Researcher: What surface does this nanobody cover on its target, the 8-oxo-dGTP diphosphatase from Acidobacteriota?

Modeller: It spans an acidic helix, strands bearing hydrophobic and charged side chains, and the surrounding loops. All structures and binding outcomes here are computed, not measured.

Researcher: The target sequence is: MREEPQDRVDIALAIPYRDGRFLVARRAEGLHLAGHWEFPGGKVEPGEEPAVAARRELTEETGLIAGELEPLVVVLHDYTEAPLRFHVFVARDPGGDVSMDSTREHKWLALEELKTLPMPAANAQMLRALRWRVGGR

The starting nanobody is: QVQLVESGGGLVQAEGSLRLSCLVSGDLSMYYTLGWYRQAPGKQREFVARIKDNGVIKYADSVRGRFTISKDNSKKTLYLQMGSLQPEDTAVYYCRLDGAPDYWGQGTQVTVSS

Folding the sequences together gives this model.
């Protein structure tokens, strides 16, 4: 039974947005949820603010450089053994070029294209929030 | 529940090589990081290398170019290939799962002789 937000692992996501498109990367073969698409992000470190974590993870995973991140939504979701809290941000017009491991497929896709991808269940709320934030009408 | 068991440590001469393994038992989901840390006598435990569930890798500056982290998901095994070993690499090496909750292995001793 769940009555209140419980102690959750904080995850920070930075959704890159450039020229009407969002960056997503496909989880490699042999991993949990292989073939699913995800946004850049990772665990918030002790003492770290979620926006700082999102910026750090964005650069670490993609090479992109973000200035100030725009808060989008907080999503609560329980995967397997860990109740998670996603702090989701938009990185509008990030600097630099994508630099990822050559084995990770990635794409810049419009919102309508994102809706057709297999993505982790928590992403549904994120996509709804994106529609309102970036003026998809 | 997760358990981590390291192996592959030992005594090796300077400039030598050694491969550490860490067998991961239990179920893993998303947003986990597997890594290697080490603790030399009289020092605090320090980061060596890590690999995220999505494959993104990071190394400590002191080992970049000499050590290679990898994992075999089918064998549930994390590896650390250590090359060009120096006496200052002598330490107990620990496998870590940085998830919720965090898990640590028992450690494996690596000793590099001059």
């Amino acid at each position: 039974m769940r009555e209140e937000p419980q102690d959750r692992v904080d995850i920070a996501l930075a959704i890159p947005y450039r020229d009407g498109r969002f960056l997503v990367a496909r989880r490699a073969e042999g991993l949990h949820l292989a073939g699913h698409w995800e946004f850049p992000g990772g665990k918030v470190e002790p003492g770290e603010e979620p926006a700082v974590a999102a910026r750090r993870e964005l650069t670490e995973e993609t090479g992109l450089i973000a200035g100030e991140l725009e808060p989008l939504v907080v999503v609560l979701h329980d995967y397997t053994e860990a109740p998670l809290r996603f702090h989701v941000f938009v990185a509008r017009d990030p600097g630099g070029d994508v630099s990822m491991d050559s084995t990770r497929e990635h794409k810049w896709l419009a919102l309508e294209e994102l809706k057709t991808l297999p993505m982790p269940a928590a992403n549904a709320q994120m996509l709804r929030a994106l529609r309102w934030r970036v003026g998809g009408r | 529940q997760v358990q981590l068991v390291e192996s592959g440590g030992g005594l090796v001469q300077a400039e030598g090589s050694l491969r550490l393994s860490c067998l991961v038992s239990g179920d893993l989901s998303m947003y986990y990081t597997l890594g290697w840390y080490r603790q030399a006598p009289g020092k605090q435990r320090e980061f060596v290398a890590r690999i995220k569930d999505n494959g993104v890798i990071k190394y400590a500056d002191s080992v970049r170019g000499r050590f290679t982290i990898s994992k075999d998901n089918s064998k549930k095994t994390l590896y650390l290939q250590m090359g060009s070993l120096q006496p200052e690499d002598t330490a107990v090496y620990y496998c870590r799962l940085d998830g919720a909750p965090d898990y640590w292995g028992q450690g494996t001793q690596v000793t590099v002789s001059s």

Numbering runs sequentially along each chain, with no antibody scheme. What does Pro101 to Ala, in the binder's CDR3, do?

Modeller: Predicted binding is improved. Neither residue keeps steady contact with the target, so contacts don't explain the gain, though removing proline may relax the loop. This variant becomes the incumbent, the best design so far, on which further edits are made.

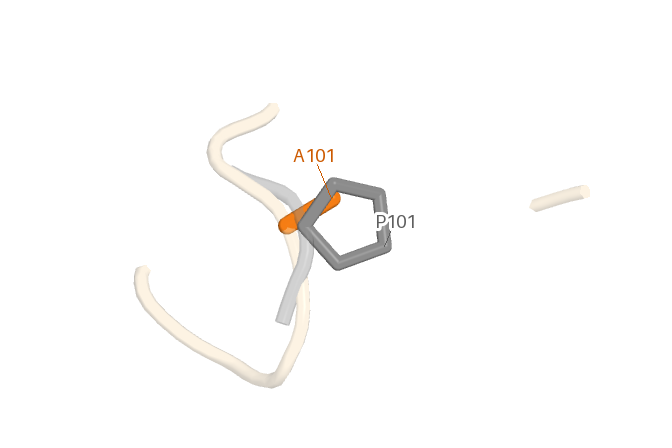
Pro101 to Ala, with the old side chain gray and the new orange; target residues are blue in close-ups, but none is near enough here. The close-ups each come from a single predicted structure, whose polar contacts are dashed; the text follows the consensus of the predictions, so the two can differ.

Researcher: What about Lys52 to Asn together with Val56 to Gln, in CDR2?

Modeller: The modelled interaction gets much weaker. Lys52 forms salt bridges with target Glu57 and Glu61 and a hydrogen bond to the target's Gly41 backbone, while Val56 rests against Glu61. The variant cannot be placed reliably, so its contacts are unknown. Losing the positive charge is a plausible cause, but the edits' effects cannot be separated.

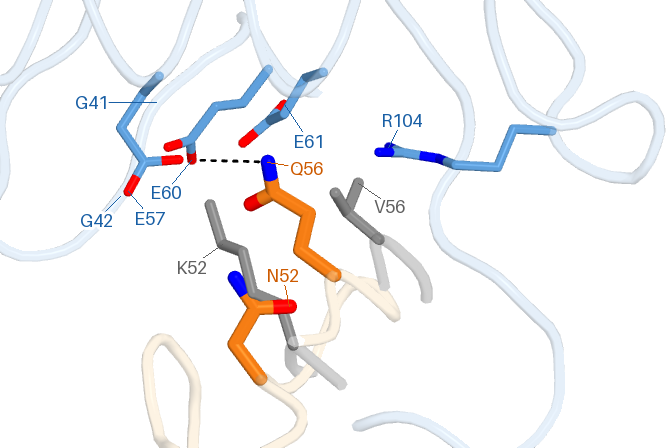
Lys52 to Asn and Val56 to Gln, with target Gly41, Glu57, Glu60 and Glu61.

Researcher: And Tyr32 to Arg, in CDR1?

Modeller: That reduces predicted binding. Tyrosine only grazes target Leu31, and arginine finds no lasting partner. So small a contact change leaves the cause unclear.

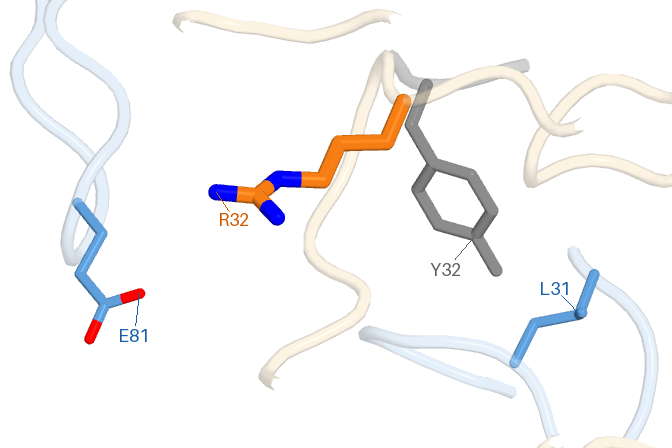
Tyr32 to Arg, with target Leu31 and Glu81.

Researcher: Next door, how does Tyr31 to Val fare?

Modeller: Predicted binding is sharply reduced. The tyrosine ring lies against target Ile11, Leu84 and Phe86, a hydrophobic patch on the strands. Valine reaches only Ile11, so it is probably too short to cover the patch.

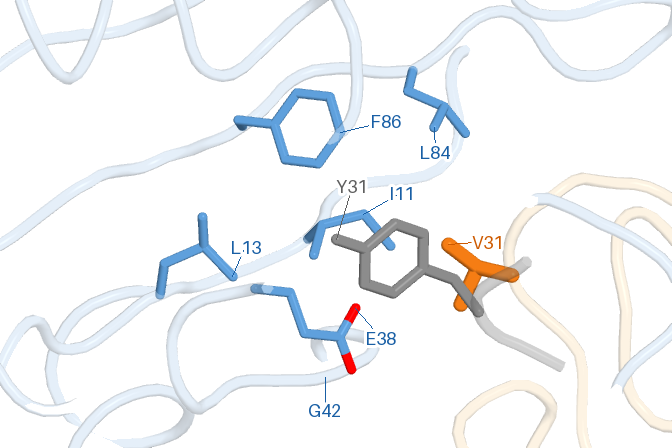
Tyr31 to Val, with target Ile11, Leu84 and Phe86.

Researcher: What happens with Tyr32 to Val?

Modeller: Predicted binding is essentially unchanged, and the incumbent stays. The faint contact with target Leu31 disappears. Elsewhere, binder Asn54 leaves target Arg104, and binder Asp98 nears the like-charged target Glu45. This ring appears dispensable, unlike its neighbour.

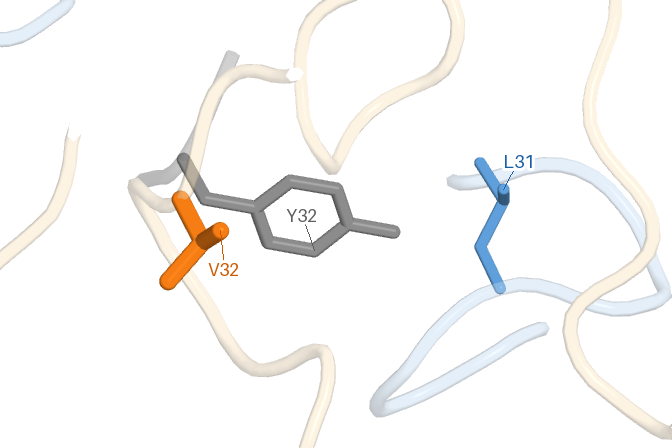
Tyr32 to Val, with target Leu31.

Researcher: And Leu28 to Thr, also in CDR1?

Modeller: The modelled interaction gets weaker. Leucine just brushes target His32, and threonine has no persistent contact. That explains little, though leucine might help shape the loop.

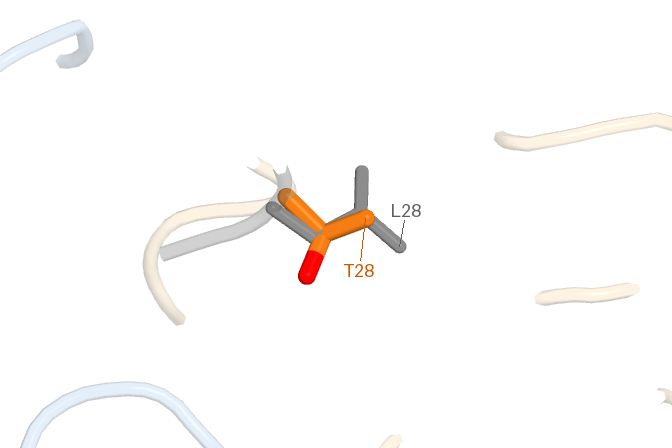
Leu28 to Thr, with no target residue close enough to draw.

Researcher: What does Lys52 to His do in CDR2?

Modeller: It causes a large reduction in predicted binding. Histidine keeps the hydrogen bond to the target's Gly41 backbone but loses the salt bridges to Glu57 and Glu61. It is shorter than lysine and mostly uncharged, which suggests that the acidic helix needs a positive charge with reach. That would also fit the earlier variant containing asparagine here.

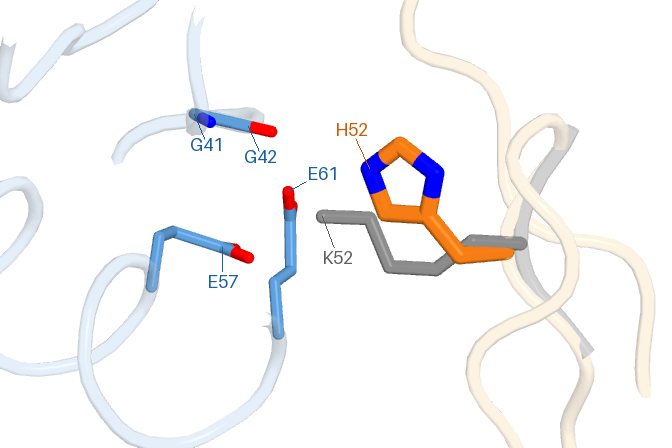
Lys52 to His, with target Gly41, Glu57 and Glu61.

Researcher: How about Asp98 to Ile, in CDR3?

Modeller: Predicted binding is reduced. Aspartate forms a salt bridge with target Lys43, whereas isoleucine merely leans on it. Nonpolar contact seems a poor substitute for the charge pair.

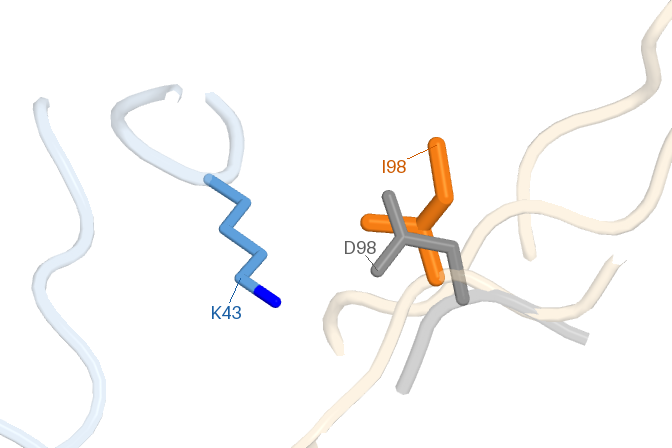
Asp98 to Ile, with target Lys43.

Researcher: And Val56 to Ile, in CDR2?

Modeller: The modelled interaction stays about as strong, so the incumbent remains. Isoleucine keeps the contact with target Glu61 and also reaches target Arg104. The extra carbon apparently fits but adds little.

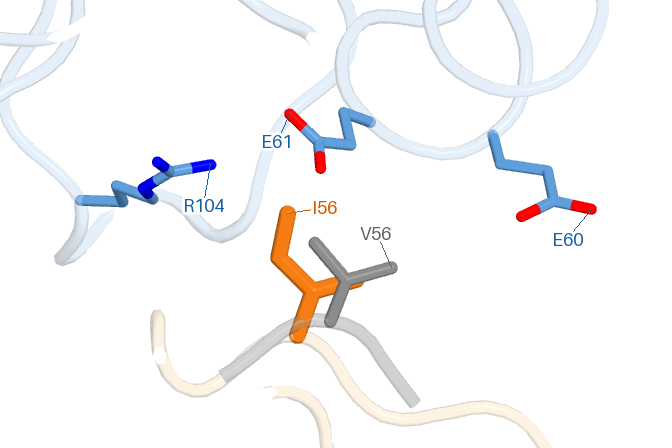
Val56 to Ile, with target Glu60, Glu61 and Arg104.

Researcher: What comes of Tyr32 to Met, in CDR1?

Modeller: It leaves predicted binding practically unchanged, and is not kept. Methionine, like valine, gives up the light touch on target Leu31. Since both are tolerated, arginine's penalty may come from its charge rather than from losing the ring.

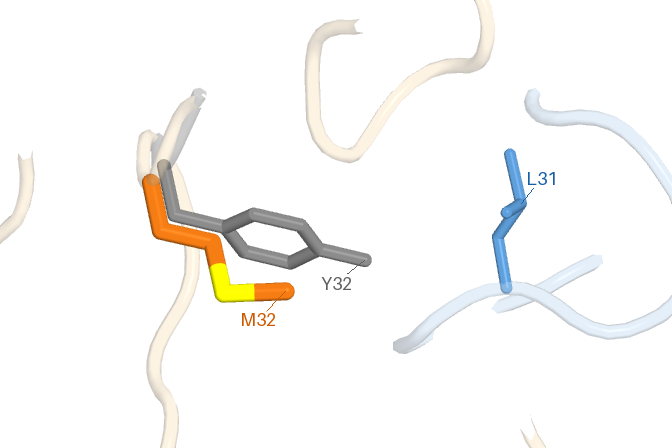
Tyr32 to Met, with target Leu31.

Researcher: What about Ala100 to Ile, in CDR3?

Modeller: The modelled interaction gets stronger. Alanine hardly reaches target Val9, Glu81 and Ala82, while isoleucine settles against Val9 and Ala82, probably burying more nonpolar surface. Other contacts rearrange too. Binder Tyr31 gains target Gly42, and binder Lys52 takes over the salt bridge to target Glu60 from binder Arg50. In doing so, it gives up its bond to target Gly41 and nears the positive target Arg56. This variant is the new incumbent.

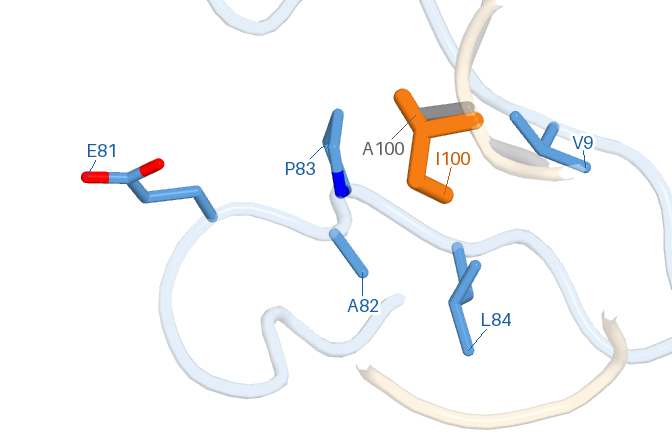
Ala100 to Ile, with target Val9, Glu81 and Ala82.

Researcher: And Val56 to Thr, in CDR2?

Modeller: Predicted binding is reduced. Both side chains sit against target Glu60 and Glu61, but binder Lys52 switches from Glu60 to Glu61 and binder Arg50 regains Glu60. Threonine replaces a methyl with a hydroxyl. As isoleucine is tolerated, the position may prefer a nonpolar group against the glutamates' carbon chains.

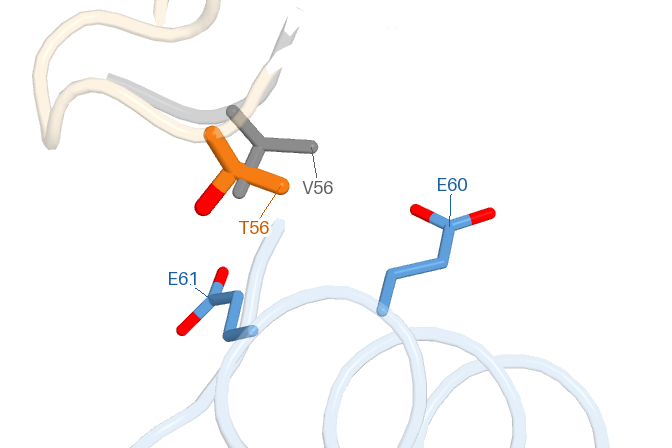
Val56 to Thr, with target Glu60 and Glu61.

Researcher: How does Ile100 to Arg, in CDR3, compare?

Modeller: It makes the modelled interaction weaker. Arginine abandons target Val9 and Ala82, instead touching Pro83 and hydrogen bonding to the Glu81 backbone. The binder shifts, and its Met30 trades target Arg27 for Leu33. The new polar contact seemingly cannot repay the lost hydrophobic fit.

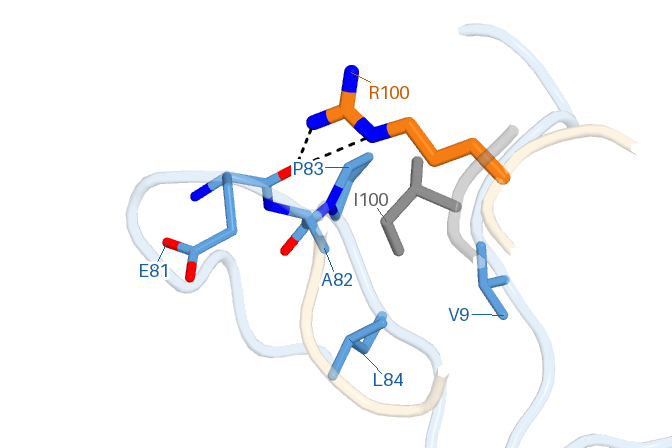
Ile100 to Arg, with target Val9, Glu81, Ala82 and Pro83.

Researcher: What about Ser29 to Leu, in CDR1?

Modeller: Predicted binding is reduced. Serine skims target Arg27, His32, Tyr79 and Ala82, and leucine adds only a glancing contact with Thr80. Further away, binder Asn54 loses its backbone hydrogen bond to target Arg104, and binder Asp98 approaches target Glu45. The added bulk may disturb the fit without finding a pocket.

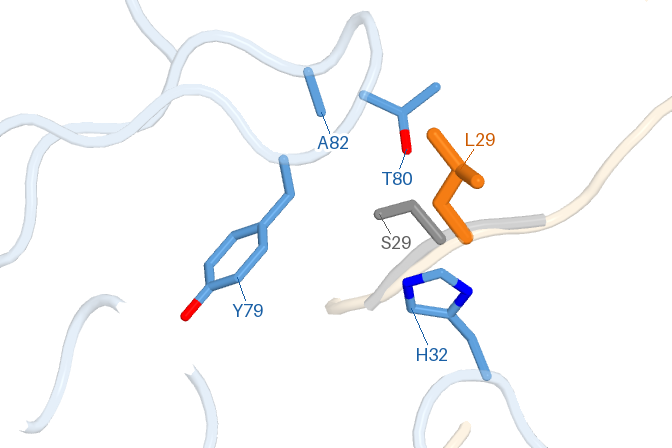
Ser29 to Leu, with target His32, Tyr79, Thr80 and Ala82.

Researcher: And Ser29 to Leu combined with Asn54 to Arg, in CDR2?

Modeller: Together they improve predicted binding. Leu29 still touches the target only lightly. Asn54 hydrogen bonds to target Glu61 and, through the backbone, to Arg104. Arginine instead forms salt bridges with target Glu38 and Glu61 and hydrogen bonds to the target backbone at Phe39 and Gly41. These appear to outweigh the nearby positive charges of target Arg27 and Arg104. Because Leu29 alone is unfavorable, the gain probably comes from Arg54, although it is never tried alone. The pair becomes the incumbent.

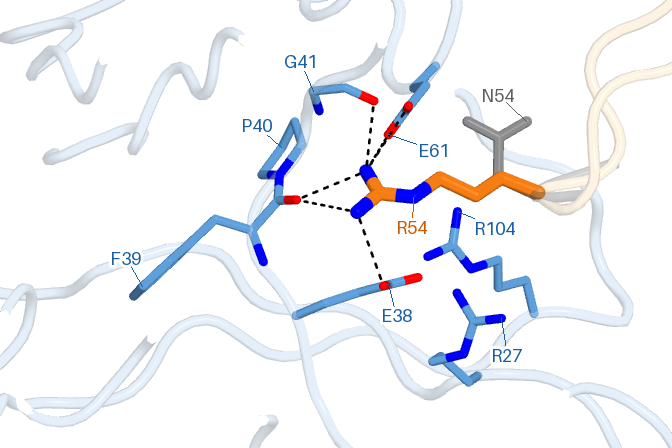
Asn54 to Arg, with target Glu38, Phe39, Gly41 and Glu61.

Researcher: Which design is best overall?

Modeller: That one, carrying Ser29 to Leu, Asn54 to Arg, Ala100 to Ile and Pro101 to Ala. Its predicted binding is greatly improved over the start, and its interface is modelled with confidence.

Its sequence is: QVQLVESGGGLVQAEGSLRLSCLVSGDLLMYYTLGWYRQAPGKQREFVARIKDRGVIKYADSVRGRFTISKDNSKKTLYLQMGSLQPEDTAVYYCRLDGIADYWGQGTQVTVSS

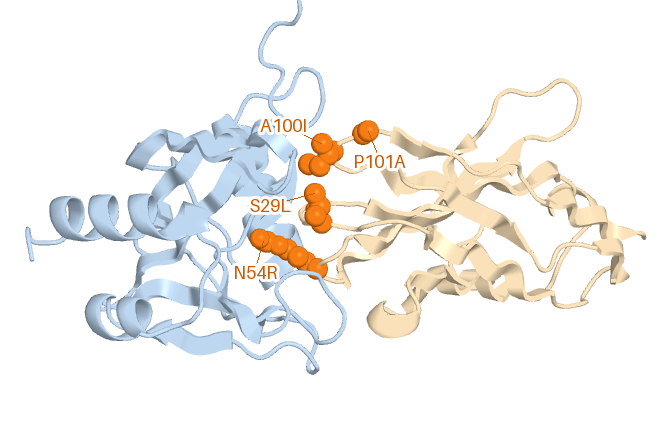
The final complex, with the target pale blue, the binder pale orange and side chains that differ from the start as orange spheres.

Researcher: So what does this target want from a binder?

Modeller: The predictions favor long, positive side chains facing its glutamates: Lys52 for target Glu57 and Glu60, and Arg54 for target Glu38 and Glu61. They favor an acid at binder position 98, opposite target Lys43. Binder Asp53 similarly pairs with target Arg27, and Met30 nestles against target His32, Leu33 and Tyr79, though neither is varied.

On the nonpolar side, they favor a large ring at binder position 31 over target Ile11, Leu84 and Phe86, isoleucine at 100 against target Val9 and Ala82, and valine or isoleucine at 56. Alanine is preferred to proline at 101, while 32 accepts tyrosine, valine or methionine. They argue against shrinking Tyr31, removing the charge at 52 or 98, putting arginine at 32 or 100, using threonine at 28 or 56, and adding Leu29 on its own.